Client: The target is a bacterial response regulator.

Target sequence: MSMGARILLVEDDAINLELLDFLVSDAGYETLLARDGMEGVEQARREQPDLIIMDILMPRMDGYEAAREIRRIPELQDTPMIAVTALAMAGDREKIEQAGFDGYISKPIQIKYFLEQIESYLRSRSEAG

Starting binder: MSSELAEVYERLKRRMGPERALKALAFALAQGLSPRELYEKGEGYEEIDDEDTELLARFLDFLKARNPELYRELKEEVEAEAEAARR

Modelled complex:
């Protein structure tokens, strides 16, 4: 299992970031924390995480912009990247995929589903490699 | 100020009782959803089981230890909304 995986969490809201950190670290993963899209891109490049979970709605550099920047980094082209979003409208799924995300998780987060998705993406990466 | 949030709490309270409803509200607020979004999506929090309740309790302990100011702010907001709903 990928219990030692390093997961980058990108979220501008302090309490929400603490919640994500808690959920992911309590499940046994190592967390890397970024408070905005620019910091997220820099940490992704530097730390080369196994999975990136990123909120879309962020000031200055939103999640779409950050995802596009991350995908320009050769070492991260295949790294699983999941959007966390309140955006559940028709058409949003296409924008998320076009920005380079591999999937999304809608808010409000359902804890069991959230953790299952993380495990699934990490497992898929391991099998593809 | 947020009558929609008080309405969310009342719906949760009717389904799961006051103690679980307060925890569910805290969990929802920690996710940064607006009162309008919580009101419209509140049914997503009406299926909280005992495992979710214990996980939330552990999250609140985690938050209190790591950032007591954020913990206090969240707790005060939850308590204020629960108090408003009783009126």
């Amino acid at each position: 299992m990928s219990m030692g995986a390093r997961i980058l969490l990108v979220e501008d809201d302090a309490i929400n970031l603490e919640l994500l950190d808690f959920l992911v670290s309590d499940a046994g993963y190592e967390t890397l924390l970024a408070r905005d899209g620019m910091e997220g891109v820099e940490q992704a490049r530097r730390e080369q995480p196994d999975l990136i979970i990123m909120d879309i709605l962020m000031p200055r550099m939103d999640g779409y912009e950050a995802a596009r920047e991350i995908r320009r980094i050769p070492e991260l082209q295949d790294t699983p990247m999941i959007a966390v979003t309140a955006l559940a409208m028709a058409g949003d799924r296409e924008k998320i995929e076009q920005a380079g995300f591999d999937g999304y998780i809608s808010k409000p987060i359902q804890i069991k589903y959230f953790l299952e998705q993380i495990e699934s993406y990490l497992r898929s990466r391991s099998e593809a490699g | 100020m947020s009558s929609e949030l008080a309405e969310v709490y009342e719906r949760l309270k009717r389904r799961m009782g006051p103690e679980r409803a307060l925890k569910a509200l805290a969990f929802a607020l920690a996710q940064g959803l607006s009162p309008r979004e919580l009101y419209e999506k509140g049914e997503g929090y009406e299926e909280i089981d005992d495992e979710d309740t214990e996980l939330l309790a552990r999250f609140l302990d985690f938050l209190k230890a790591r950032n007591p100011e954020l913990y206090r702010e969240l707790k005060e907001e939850v308590e204020a909304e629960a108090e408003a709903a009783r009126r």

Consultant: All structures and binding changes here come from a computational model of the interface, not from measurement.

Client: Binder Leu55, in helix 5, rests against the target's Phe22, Leu23 and Ile111. Does binding rise after L55R?

Consultant: Yes, it is predicted to rise, and this mutant becomes the parent sequence. Arg55 keeps those contacts, while binder Phe27 gains target Ile109 and binder Leu56 gains Ile111. Arginine's long stem can probably stand in for leucine, with its charged tip near the target's acidic Asp26.

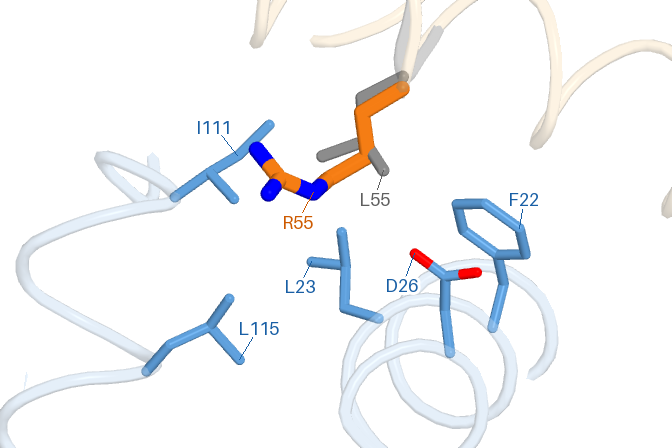
L55R beside target Phe22, Leu23, Asp26, Ile111 and Leu115, with the old side chain gray, the new one orange and the target's residues blue. Here and below, any dashes link polar atoms that lie close in one sampled model; the discussion ignores those that don't recur across predictions.

Client: Binder Tyr45, in helix 4, lies against target Pro108. Does Y45F undermine what the parent sequence does well?

Consultant: No, it builds on it in the prediction, and is kept. Phe45 only grazes Pro108, but binder Arg55 now forms a salt bridge with target Asp26. The gain may come from that small rearrangement rather than from the ring itself.

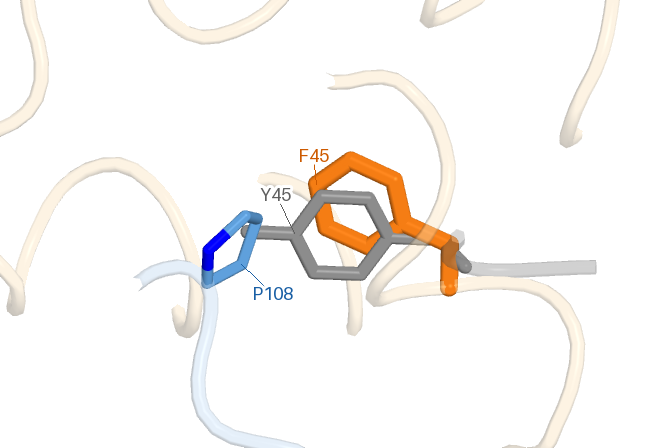
Y45F with target Pro108.

Client: Binder Phe27, in helix 2, contacts target Leu19, Ile109 and Ile111. Judge F27E: does binding drop?

Consultant: Yes, predicted binding drops sharply, and no reliable binding arrangement emerges. Glutamate probably fails because it removes a large nonpolar ring and puts a charge into a hydrophobic patch.

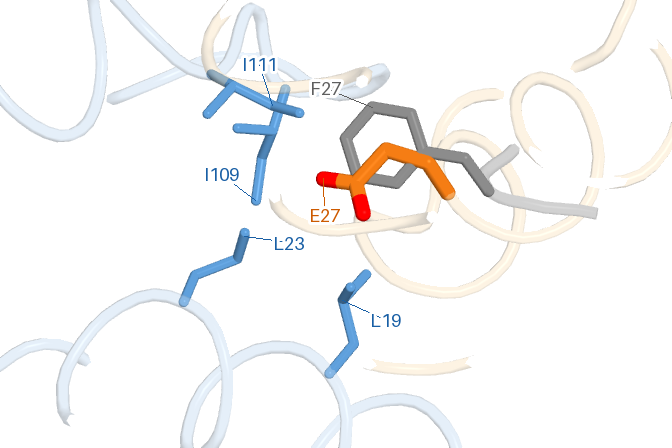
F27E laid onto the earlier design's pose, with target Leu19, Leu23, Ile109 and Ile111.

Client: Binder Leu74, in helix 6, touches target Ile15. How do you rate L74Y?

Consultant: Most likely harmful to predicted binding, so leucine stays. Tyr74 still touches Ile15. Binder Glu46 picks up target Gln110 and binder Leu63 picks up Ile15, but binder Leu56 loses Ile111. The bulkier ring may nudge the helices, though the contacts give no clear explanation.

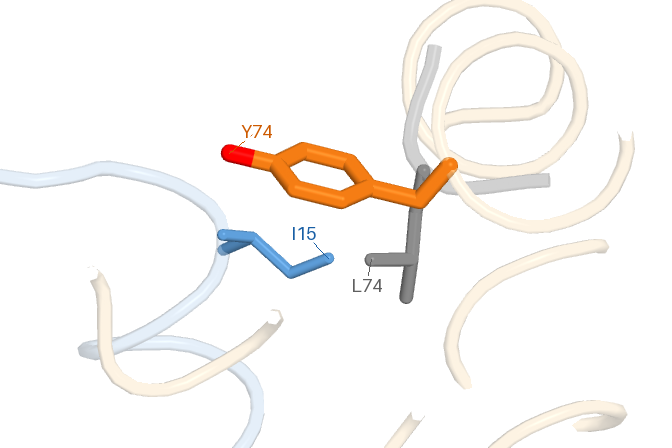
L74Y with target Ile15.

Client: Binder Glu51, in helix 5, forms a salt bridge with target Lys112. Would E51Y make a stronger or a weaker candidate?

Consultant: Much weaker, it seems: the model no longer places the binder with any confidence. Tyrosine is bulky and uncharged, so the loss suggests that an acid facing Lys112 helps to position the binder.

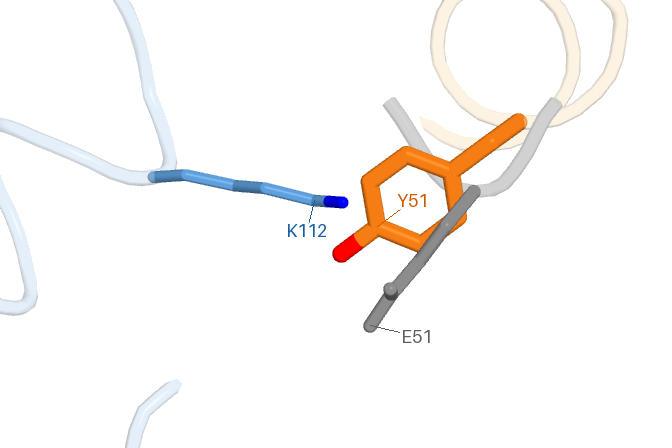
E51Y with target Lys112.

Client: I only have budget for mutants that improve binding. Binder Lys23, in helix 2, has no consistent contact with the target. Does K23I qualify?

Consultant: It qualifies; predicted binding goes up, and it joins the parent sequence. Ile23 makes no lasting contact either, and binder Gln31 loses its touch on target Leu19. The contacts don't explain the gain, which could arise within the binder's own fold.

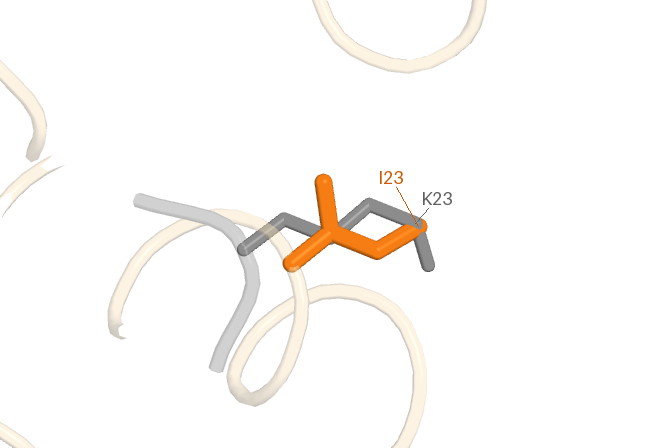
K23I, with no target residue close enough to draw.

Client: Binder Arg66, in helix 5, makes salt bridges with target Glu18 and Asp21. Does binding rise after R66K?

Consultant: No, it is predicted to fall, so arginine stays. Lys66 keeps the salt bridges and also leans on Glu18. Arginine's broader charged group might span the acids better, but the contacts show no obvious cause.

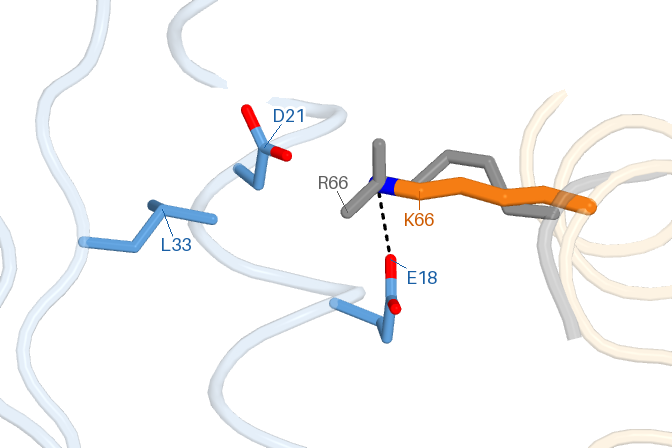
R66K with target Glu18, Asp21 and Leu33.

Client: Binder Glu46, in helix 4, holds no regular contact with the target. Does E46L undermine the parent sequence?

Consultant: No, it keeps pace in the prediction, but is not adopted. Leu46 reaches target Pro108, while binder Ala30 loses target Leu19 and binder Lys41 loses a hydrogen bond to the backbone of target Ala86. The gain and losses plausibly cancel.

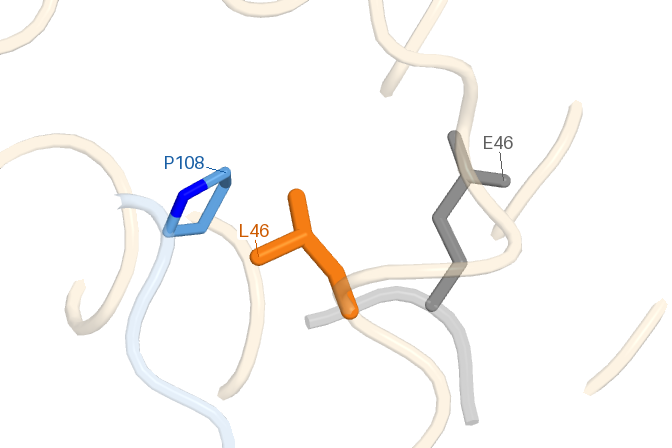
E46L with target Pro108.

Client: Binder Lys41, in a loop, has that bond to Ala86 and touches Pro108. Binder Gly44, in helix 4, brushes target Pro108, Ile109 and Gln110. Binder Glu4 in helix 1 and Ile48 in a loop make no lasting contact. Judge E4Y+K41N+G44A+I48L: does binding drop?

Consultant: No, predicted binding climbs, and all four mutations enter the parent sequence. Asn41 keeps Pro108 without the Ala86 bond, Ala44 settles against Pro108, and binder Leu63 gains target Ile15. Tyr4 and Leu48 stay out of steady contact. Alanine may stiffen the helix and add a little nonpolar surface, but no single mutation can be credited.

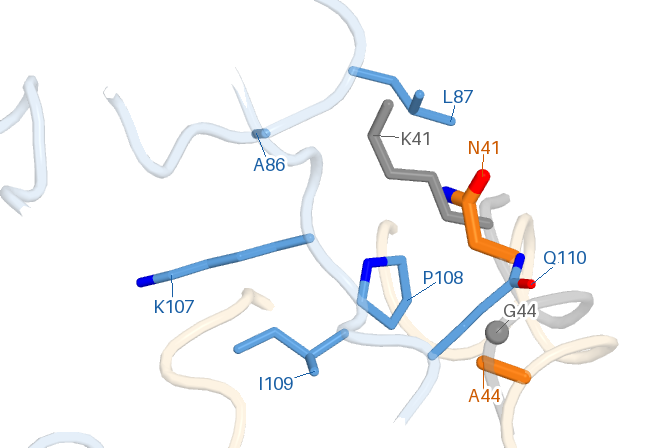
K41N+G44A with target Ala86, Leu87, Lys107, Pro108, Ile109 and Gln110.

Client: Binder Arg66 still pairs with target Glu18 and Asp21. How do you rate R66K in this new parent sequence?

Consultant: Most likely neutral for predicted binding, and arginine is retained. Lys66 again keeps the salt bridges and leans on Glu18, while binder Leu63 loses Ile15. Lysine can evidently supply the charge, and any edge for arginine seems to depend on the surrounding sequence.

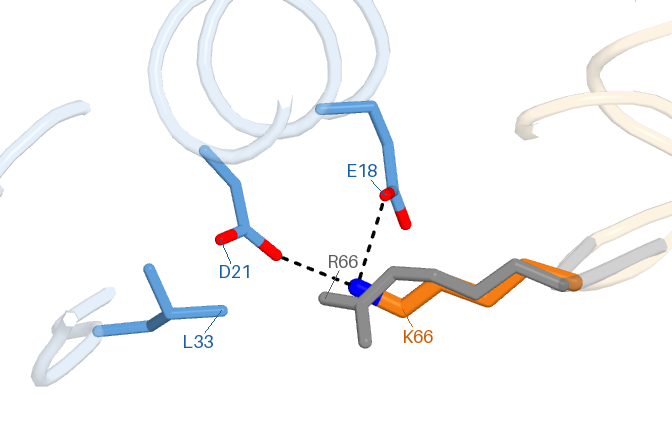
R66K in the updated parent sequence, with target Glu18, Asp21 and Leu33.

Client: Binder Phe59, in helix 5, sits against target Glu18, Leu19 and Phe22. Would F59L be a stronger or a weaker candidate?

Consultant: Far weaker, the model suggests. Leu59 only skims Leu19, and the binder shifts on the target. Binder Ala30 loses Leu19 and its backbone hydrogen bond to Asn16, and binder Asn41 loses Pro108. New contacts from binder Glu46 to Gln110 and the Ile111 backbone, and from binder Phe62 to Glu18, don't compensate. Leucine is probably too small to fill the ring's place.

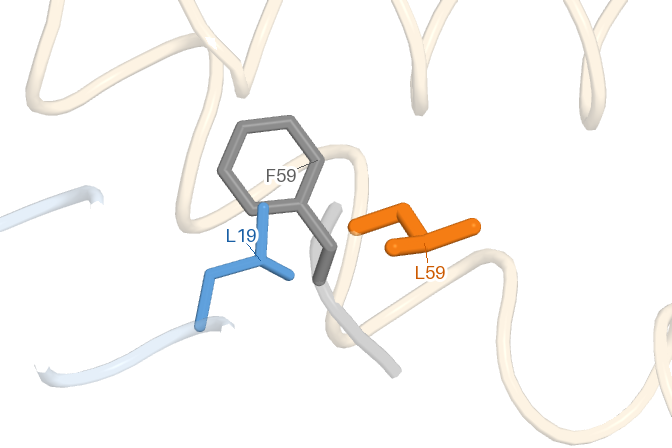
F59L with target Leu19, the old binder laid onto the new pose.

Client: Binder Ala30, in helix 2, touches target Leu19 and makes that backbone bond to Asn16. Does A30Q earn a place in my budget?

Consultant: It doesn't; predicted binding goes down steeply. Gln30 touches Ile15 and Leu19, but the Asn16 bond is gone. Binder Arg55 and Arg58 lose target Phe22, and binder Asp52 no longer rests on Lys112. The longer side chain likely props apart surfaces that need to sit close.

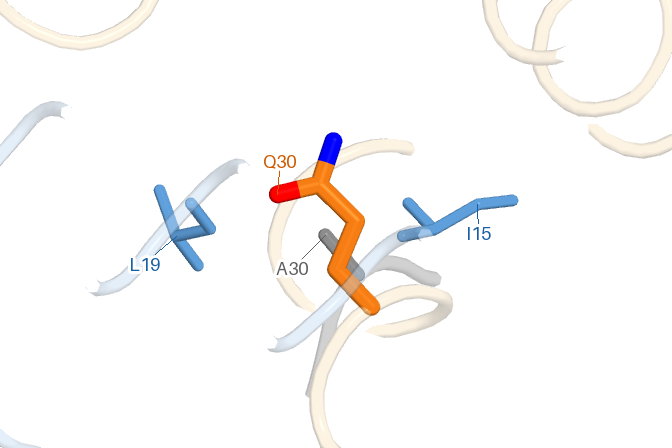
A30Q with target Ile15 and Leu19.

Client: Binder Gln31, also in helix 2, contacts target Pro108 and hydrogen-bonds to the backbone of Ile109. Does binding rise after Q31K?

Consultant: No, it is predicted to fall a long way, leaving no dependable model of the complex. Glutamine's neutral amide can both donate and accept hydrogen bonds, which suits a backbone partner. Lysine only donates, and probably buries a charge near target Lys107.

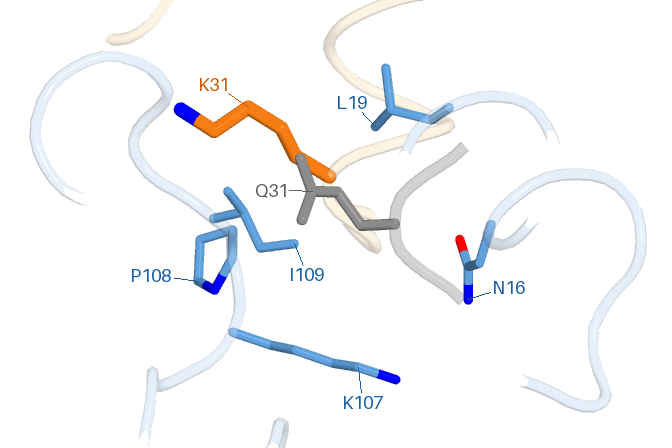
Q31K with target Asn16, Leu19, Lys107, Pro108 and Ile109.

Client: Binder Glu7, in helix 1, doesn't engage the target. Does E7R undermine the parent sequence?

Consultant: No, predicted binding keeps pace, and the parent sequence is unchanged. Arg7 doesn't engage it either, so the charge reversal is presumably too distant to matter.

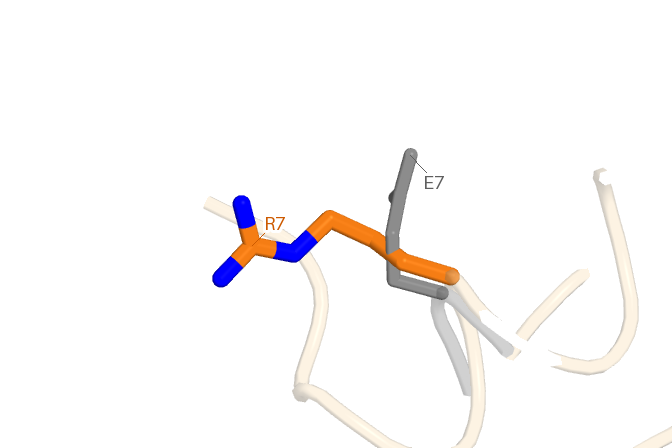
E7R, with no target residue near enough to show.

Client: Binder Met1, at the chain's loose end, has no stable contact with the target. Judge M1P: does binding drop?

Consultant: No, it holds steady in the model, and methionine stays. Pro1 also remains clear of the target, and the terminus likely has little helical structure for proline to disturb.

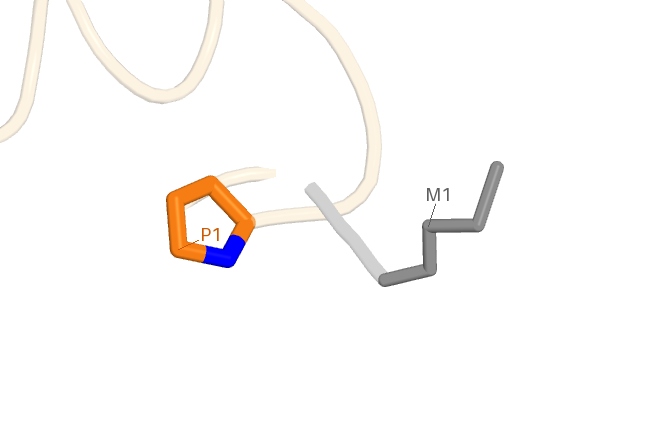
M1P, the old binder laid onto the new pose, with no target residue close enough to draw.

Client: Binder Phe27 touches target Leu19 and Ile111, and binder Asn41 touches Pro108. In helix 5, binder Phe62 touches Phe22, while Arg55 touches Phe22 and Ile111, pairs with Asp26 and sits near the like-charged Lys112. How do you rate F27W+N41K+R55F+F62K?

Consultant: Most likely very harmful to predicted binding, so none is kept. Trp27 retains Leu19 and Ile111, Lys41 trades Pro108 for Ala86, and Lys62 still meets Phe22. Phe55 covers Phe22, Leu23 and Ile111 but cannot pair with Asp26. Binder Ala30 loses Leu19, and binder Asp52 stops resting on Ile111 and Lys112. Crowding and the lost salt bridge may contribute, but the mutations can't be judged separately.

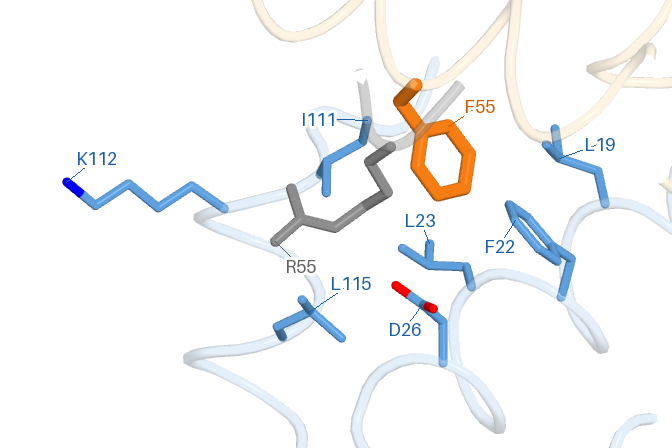
R55F with target Leu19, Phe22, Leu23, Asp26, Ile111, Lys112 and Leu115.

Client: Which design comes out best overall?

Consultant: The one carrying E4Y+K23I+K41N+G44A+Y45F+I48L+L55R. It is predicted to bind far better than the starting binder, with a confidently modelled interface.

Final binder: MSSYLAEVYERLKRRMGPERALIALAFALAQGLSPRELYENGEAFEELDDEDTERLARFLDFLKARNPELYRELKEEVEAEAEAARR

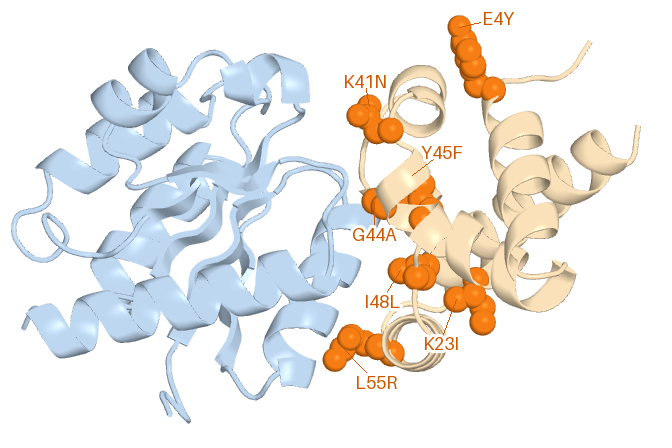
The whole final complex, with the target pale blue, the binder pale orange and the side chains that differ from the start as orange spheres.

Client: What does this target want from a binder?

Consultant: The predictions favor a close nonpolar fit over target Leu19, Phe22 and Ile111, centered on binder Phe27 and Phe59 and supported by Leu56 and Phe62. They favor a small residue at binder position 30, letting the backbone reach target Asn16, and a neutral amide at 31 for the Ile109 backbone. Binder Leu33, Asn41, Ala44 and Phe45 surround target Pro108.

Around that core, they favor complementary charges. Binder Arg55 and Arg58 face target Asp26, Arg66 faces Glu18 and Asp21, and binder Asp49, Glu51 and Asp52 face Lys112.

On these predictions, avoid charge at binder positions 27 and 31, a smaller side chain at 59, added bulk at 30 or 74, and replacing the acid at 51 with an aromatic ring. Positions 1 and 7 look tolerant, though position 23 shows that a residue without steady target contact can still change predicted binding.